# Editing a minibinder against a bacterial AraC-type domain

The target is a bacterial AraC-type arabinose-binding/dimerisation domain-containing protein.

Target sequence: MIRCVRIWTSPDGDSQFEEGSIALPRGERGDTLSAVLPAVSISFRETAAGGDFPPHHAPTLQLVLTLSGTLLFTTASGASFTIRPGDVLLADDLTGSGHSWQLIDDQPWRRAYIIVGPDVAGLFSPRSAA

Starting binder: RKPDLSKSFTKSVVSVNGKKEPLESGKVTYENIKKELEKYLEKKITDKIIEKLKENPEIQELSVKLDDGIKVYFVGALQFEENKPIQIIVERK

The predicted pose of the binder on its target:
């Protein structure tokens, strides 16, 4: 399973998020595979340990793949979630109050950004709503 | 056929101590950014912000400290150039 948190702008302008995974339907030969999607670009970034960033909205519809570091993301309501190495963030809060983030371990945040189109929605499998 | 990614990009905004000034698509120029910043900031500070934006073309999430305890944050999708989306967040104590 590949954990994915999706964050988006609610009708009231605040970011909301939900837990889920990257959809990996069973393929042949024991692998599980996602849909193949076109991407606009890929880039990599490292922020030194102890880094943080104030509230902002996502600049593009993007997947953020965390390779190192543990992050706390916080929305305007004060709700928060953690991203760890191997987790994916689907950032879709393109307007509104957005989110802030901070490193909460002693590692740098190393990550890739993949700019994608709206078909990325099919990649996200929300955890069963209770 | 290329996907239409125009809906994947956010709108531009300049914010100074929480006061937000949006910028229209196609009007995200250094001159217009400067005009919006000058509503709240001295020309000298605004000129430095523009200088920092030009010096740092890869700006996905960049923070810069200026003199006098002013912090500037740039949020962009890709290397900034005019008419590309940008968030500029200024915090002044």
């Amino acid at each position: 399973m590949i954990r994915c948190v999706r964050i988006w702008t609610s009708p009231d302008g605040d970011s909301q998020f939900e837990e889920g995974s990257i959809a990996l339907p069973r393929g042949e030969r024991g692998d599980t595979l996602s849909a193949v999607l076109p991407a606009v670009s890929i880039s990599f970034r490292e922020t030194a340990a102890g880094g943080d960033f104030p509230p902002h909205h996502a600049p593009t519809l993007q997947l953020v793949l965390t390779l190192s570091g543990t992050l706390l993301f916080t929305t305007a309501s004060g709700a928060s979630f953690t991203i760890r190495p191997g987790d994916v963030l689907l950032a879709d809060d393109l307007t509104g109050s957005g989110h802030s983030w901070q490193l909460i371990d002693d590692q740098p945040w190393r990550r890739a950004y993949i700019i994608v189109g709206p078909d990325v929605a099919g990649l996200f499998s929300p955890r069963s709503a209770a | 056929r290329k996907p239409d990614l125009s809906k994947s990009f956010t709108k531009s905004v300049v914010s100074v101590n929480g006061k937000k000034e949006p910028l229209e698509s196609g009007k995200v120029t250094y001159e217009n950014i400067k005009k919006e910043l000058e509503k709240y900031l001295e020309k000298k500070i605004t000129d430095k912000i523009i200088e920092k934006l030009k010096e740092n073309p890869e700006i996905q999430e960049l923070s810069v400290k200026l003199d006098d305890g002013i912090k500037v944050y740039f949020v962009g999708a890709l290397q900034f150039e005019e008419n590309k989306p940008i968030q500029i967040i200024v915090e002044r104590k």

All structures and outcomes here are computed predictions, and none has been checked by experiment.

## Trial 1: Q87M

Binder Q87 lies against target H57, hydrogen bonding to its backbone and side chain. What does Q87M do?

Result: Predicted affinity decreases, and Q87 stays. The variant cannot be placed reliably on the target, possibly because methionine lacks glutamine's hydrogen-bonding amide.

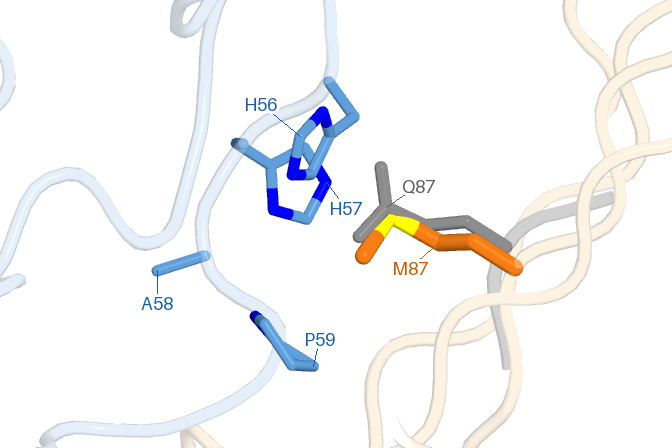
Q87M, with the old side chain gray, the new one orange, and target H56, H57, A58 and P59 blue. Each close-up shows one of several predicted models, with close polar atoms joined by dashes; only those that persist from model to model count as bonds in the text.

## Trial 2: V75I

Binder V75, on a strand, nestles against target F53, H56 and P59. How does V75I fare?

Result: It ranks worse and is dropped. No dependable binding arrangement emerges, suggesting little room for an extra carbon.

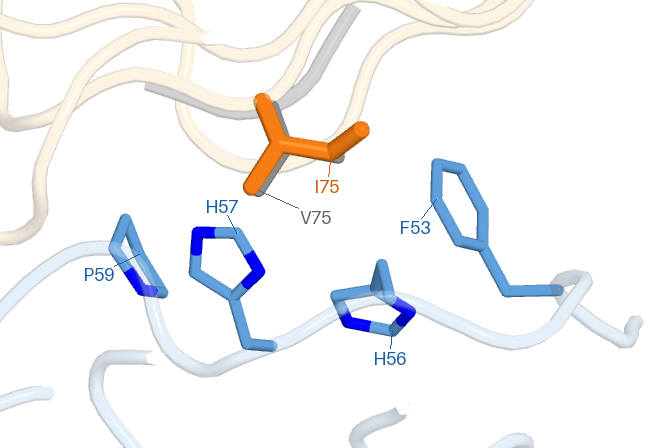
V75I beside target F53, H56, H57 and P59.

## Trial 3: L78E

Binder loop residue L78 rests on target I115. What follows from L78E?

Result: Predicted binding is greatly improved, and L78E enters the working design. E78 has no lasting target contact. Binder E61 gains packing against target H56, while binder S8 and T10 lose backbone-to-backbone hydrogen bonds with target L61 and P59, respectively. These changes do not readily explain the gain.

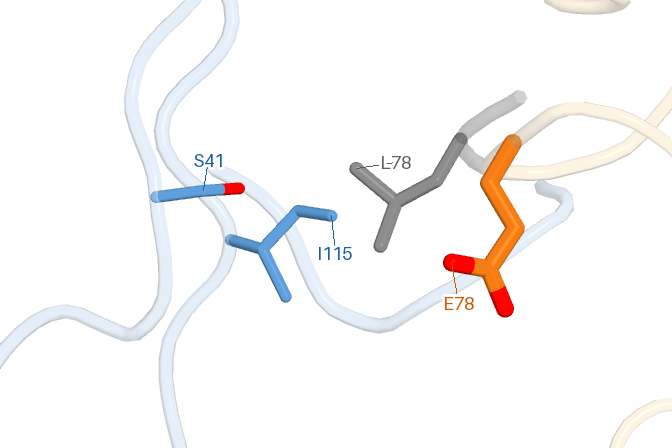
L78E beside target S41 and I115.

## Trial 4: T10S

Binder T10, in a loop, touches target P59 and hydrogen bonds to its backbone. What happens when T10S removes a methyl group?

Result: Predicted binding is essentially unchanged, so T10 stays. Serine keeps those contacts and also touches target L94, whose backbone gains a hydrogen bond with binder K11. The methyl appears dispensable here.

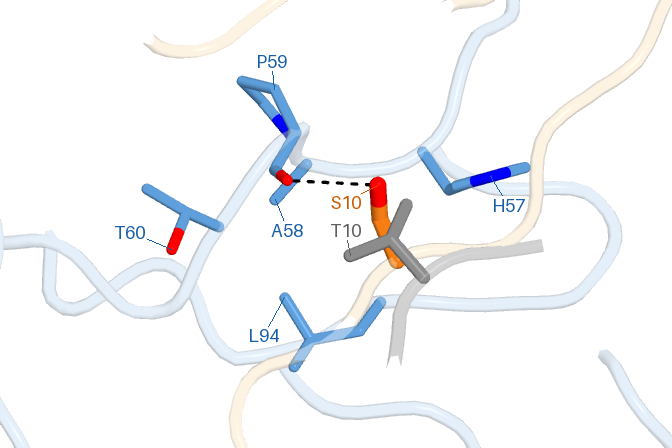
T10S among target H57, A58, P59, T60 and L94.

## Trial 5: Q79E

Binder loop residue Q79 has no persistent partner on the target. What is the effect of Q79E?

Result: The modelled interaction gets much weaker, and the edit is discarded. E79 also lacks a partner, but binder K11 loses its packing against target T95. The added charge may act indirectly.

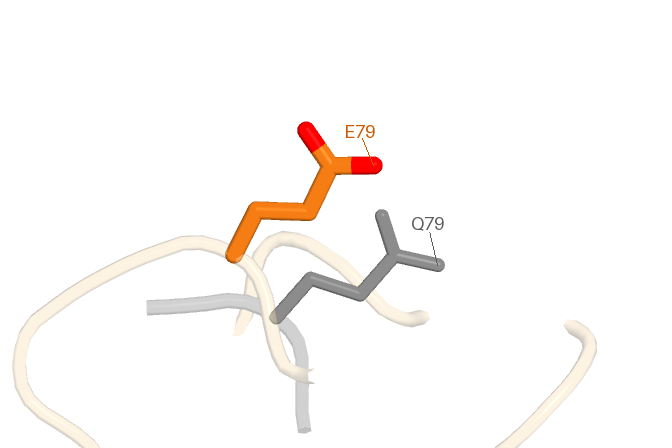
Q79E, with no target residue near enough to draw.

## Trial 6: K20T

From a binder strand, K20 grazes target G96 and S97. How does K20T compare?

Result: It ranks far worse, so K20 remains. Threonine makes no sustained target contact. Lysine's reach or charge may matter, though such faint contacts hardly explain so large a drop.

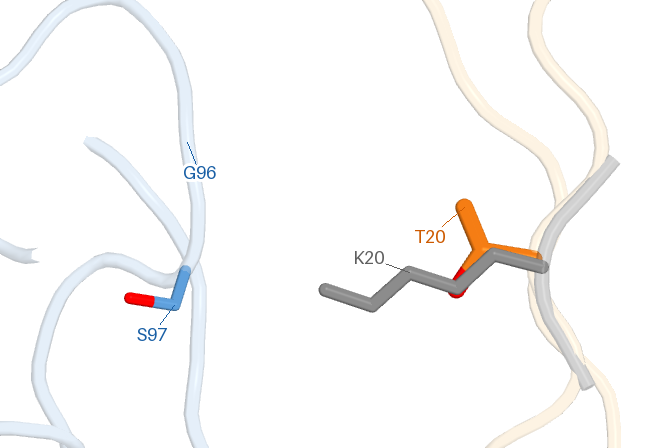
K20T near target G96 and S97.

## Trial 7: L62P

Binder strand residue L62 brushes target R45 and F53. What does L62P change?

Result: Predicted affinity decreases sharply, and leucine is retained. Proline contacts target F53 and binder E91 meets target P54, but binder E61 loses its packing against target F53 and H56 and its hydrogen bond to H56. Proline's constrained backbone probably distorts the strand, displacing its neighbor.

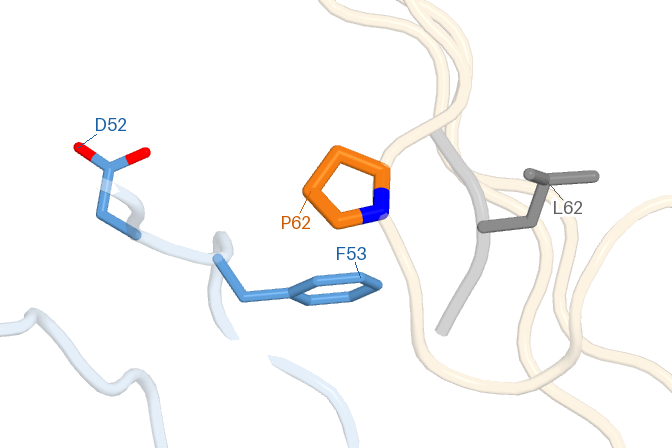
L62P beside target D52 and F53.

## Trial 8: Q87F

The amide of binder Q87 hydrogen bonds with target H57. What if Q87F puts an aromatic ring there?

Result: The edit is computed to be highly unfavorable and is left out. The binder's placement becomes uncertain, plausibly because phenylalanine cannot supply those bonds.

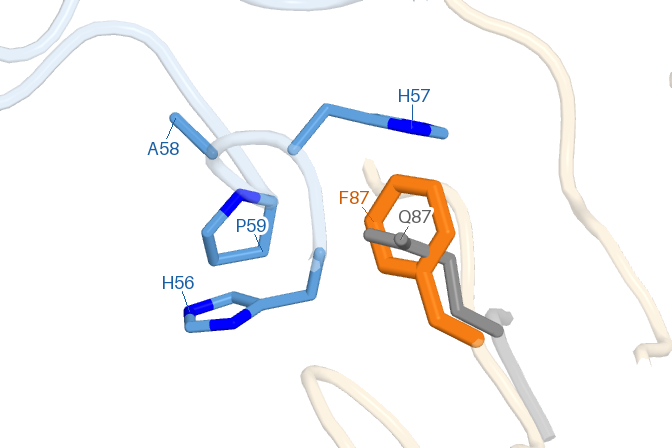
Q87F laid onto the earlier design's pose, with target H56, H57, A58 and P59.

## Trial 9: E58I

Binder loop residue E58 makes only glancing contact with target R45. Where does E58I rank?

Result: It ranks better and joins L78E in the working design. I58 has no stable target contact, but the backbone of binder I59 now hydrogen bonds to target R45, and that of binder K11 to the backbone of target L94. The benefit may come from better-seated loops.

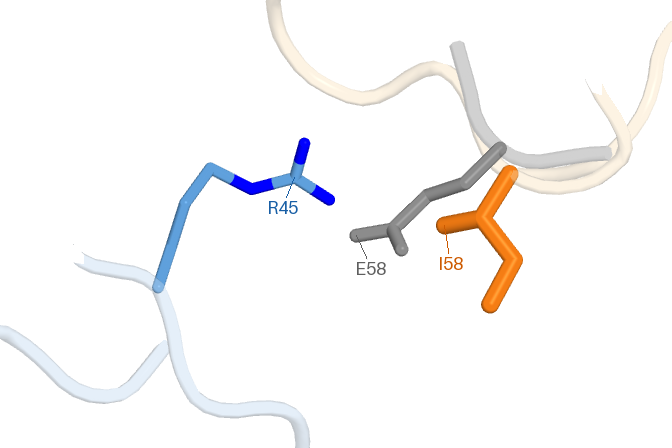
E58I near target R45.

## Trial 10: K11A

Binder K11 leans on target T95, while its backbone hydrogen bonds to target H57 and L94. What comes of K11A?

Result: Predicted binding is reduced, and K11 stays. Alanine keeps only the H57 bond, and binder T10 loses its bond to the backbone of target A58, although binder E78 gains one to target S41. Lysine's long side chain likely helps seat this loop.

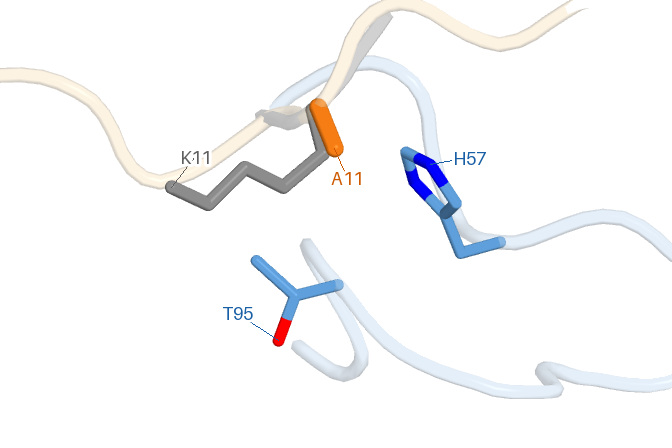
K11A beside target H57 and T95.

## Trial 11: V75K

Binder V75 sits among the rings of target F53, H56 and P59. How does the design respond to V75K?

Result: The modelled interaction gets far weaker, so valine remains. No reliable complex is predicted. As with isoleucine, the site seems too tight, and burying a charge would add a further cost.

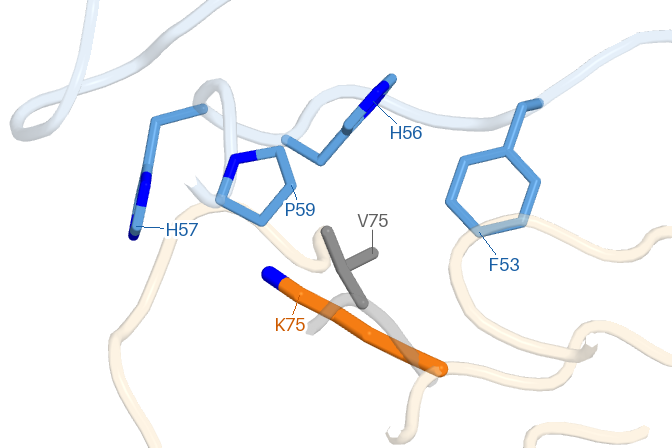
V75K beside target F53, H56, H57 and P59.

## Trial 12: L5E

In the working design, binder loop residue L5 contacts target D92, P118 and A121. What does L5E do?

Result: Predicted affinity stays about level, and the edit is not adopted. Glutamate gives up those contacts, which suggests they contribute little.

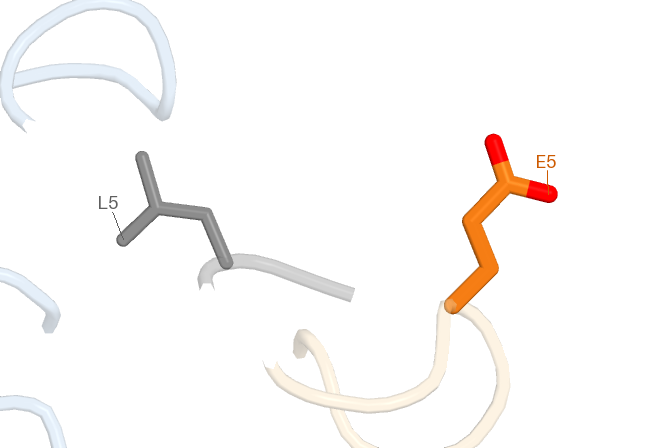
L5E, with the old binder laid onto the new pose and no target residue near enough to draw.

## Trial 13: Q87Y

Binder Q87 engages both the backbone and ring of target H57. How does Q87Y, offering a ring with a hydroxyl, perform?

Result: Predicted binding is greatly reduced, and Q87 is kept. Tyrosine finds no lasting contact, and the binder shifts. Its P3 meets target V40 and its F9 meets target H57 and P59, while its T10 loses contacts with target A58, P59 and L94. A bulky phenol apparently cannot reproduce the amide's geometry.

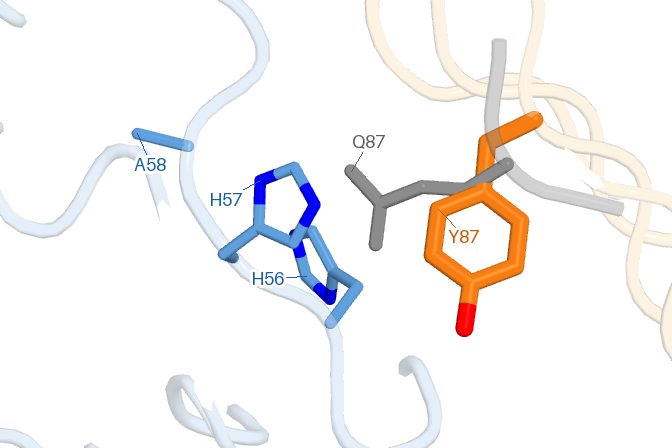
Q87Y near target H56, H57 and A58.

## Trial 14: D4Y

Binder loop residue D4 skims target R6 and D92. What happens with D4Y?

Result: This edit is computed to be unfavorable and is set aside. The binder repositions, with its Y4 against target P55 and its S8 hydrogen bonding to target H57. Binder T10 loses contacts with target A58, P59 and L94, which probably outweighs those gains.

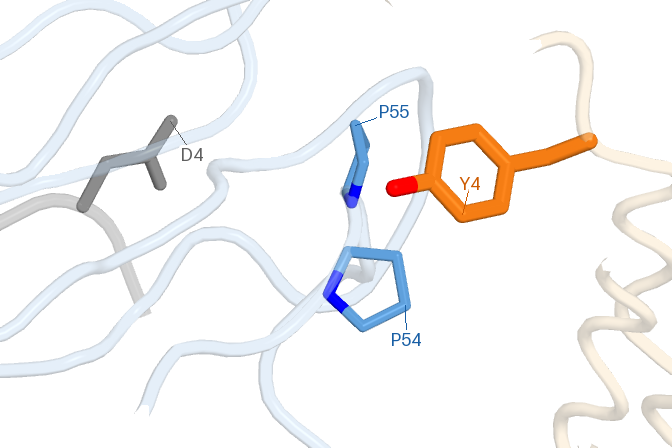
D4Y near target P54 and P55, with the old binder laid onto the new pose.

## Trial 15: A77H

Binder loop residue A77 sits against target T60. What is the outcome of A77H?

Result: Predicted affinity decreases, so alanine stays. Histidine holds no consistent target contact and may be too large or polar for this spot.

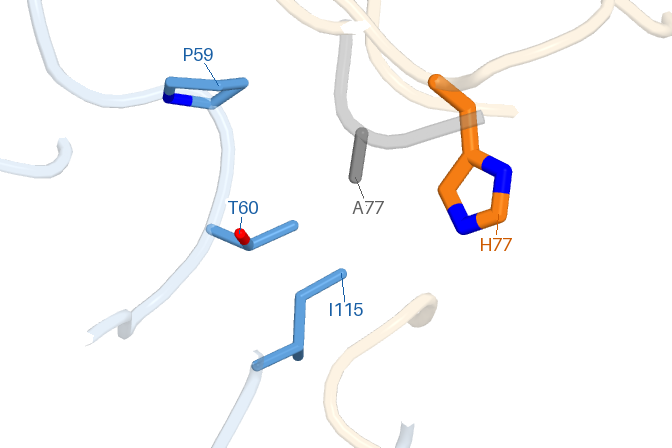
A77H beside target P59, T60 and I115.

## Trial 16: A77V

What if binder A77, still touching target T60, undergoes A77V instead?

Result: The variant ranks about the same and is not carried forward. Valine reaches target P59 and I115 as well as T60. A small nonpolar group seems to fit, though the extra packing brings no clear advantage.

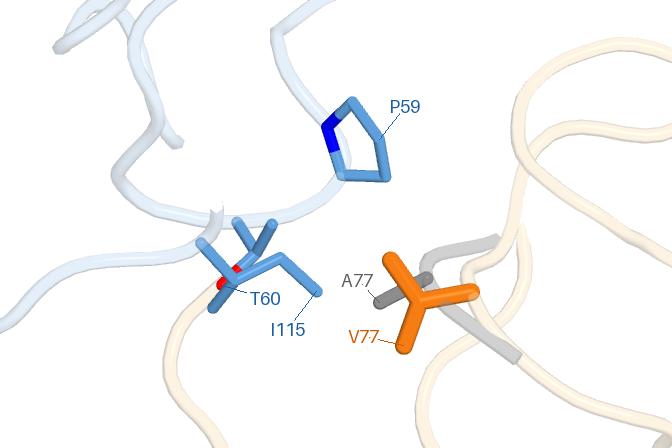
A77V beside target P59, T60 and I115.

## Trial 17: Q87H

Binder Q87 hydrogen bonds with target H57. How does Q87H, with another side chain able to donate and accept such bonds, compare?

Result: It ranks far worse and is rejected. Binder H87 has no settled partner, and the binder moves. Its K7 forms a salt bridge with target D92 and touches L94, and its F9 meets target H57, but its T10 loses contacts with target A58, P59 and L94. Glutamine's reach and shape likely matter alongside its polarity.

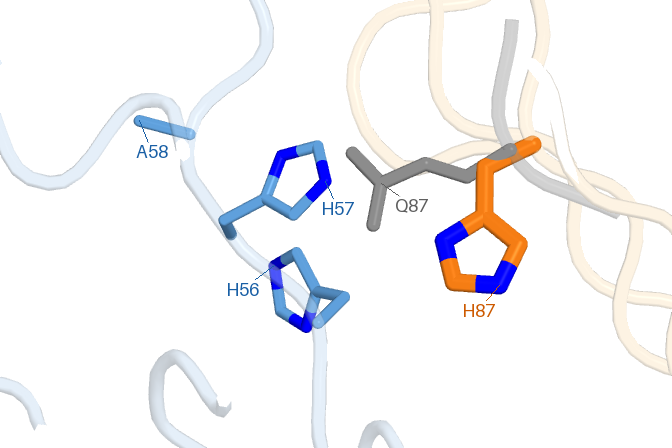
Q87H near target H56, H57 and A58.

## Trial 18: T10S

With E58I in place, binder T10 hydrogen bonds to target H57 and the backbones of A58 and L94, and lies against P59 and L94. What does T10S do in this setting?

Result: Predicted affinity increases, and T10S joins the working design. Serine keeps the hydrogen bonds and P59 contact, shedding only the L94 packing. The same edit was neutral in trial 4, so its value seems to depend on how the loop is seated, though the contacts leave the cause unclear.

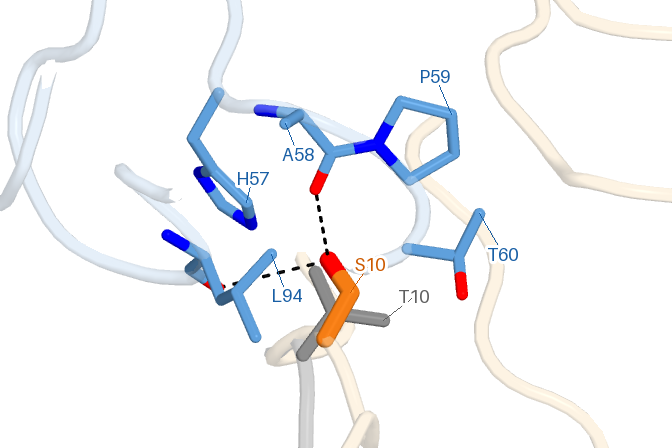
T10S among target H57, A58, P59, T60 and L94.

## What does this target want from a binder?

The best design combines T10S, E58I and L78E. It ranks far better than the start, and its interface is predicted with confidence.

Final binder: RKPDLSKSFSKSVVSVNGKKEPLESGKVTYENIKKELEKYLEKKITDKIIEKLKENPIIQELSVKLDDGIKVYFVGAEQFEENKPIQIIVERK

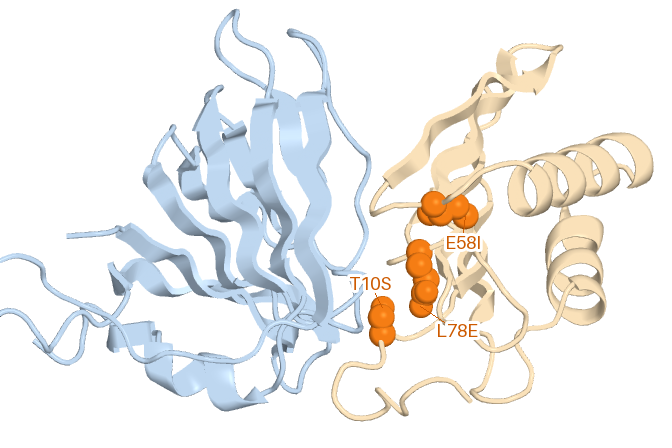
The final complex, with the target pale blue, the binder pale orange, and the side chains changed by T10S, E58I and L78E as orange spheres.

Around target H57 and L94, the predictions favor precise hydrogen bonding: glutamine at binder position 87 and a small hydroxyl side chain at 10, with lysine at 11 resting on target T95. They favor compact nonpolar residues nearby, namely valine at binder position 75 against target F53, H56 and P59, and alanine or valine at 77 against target T60.

Binder E61 forms a salt bridge with target R111 and hydrogen bonds to H56 and W101, while the backbones of binder I59 and E61 engage target R45. Binder Q60 meets target Q62 and Y113, and binder Y73 covers target F53 and P54. These binder residues were never edited, so their importance is inferred from contacts.

The predictions disfavor replacing binder Q87, enlarging V75, putting histidine at 77 or proline beside E61, and pulling the loop around position 10 out of place. Positions with little target contact also deserve care: glutamate at 78 and isoleucine at 58 are favored, whereas Q79E and K20T sharply reduce predicted binding.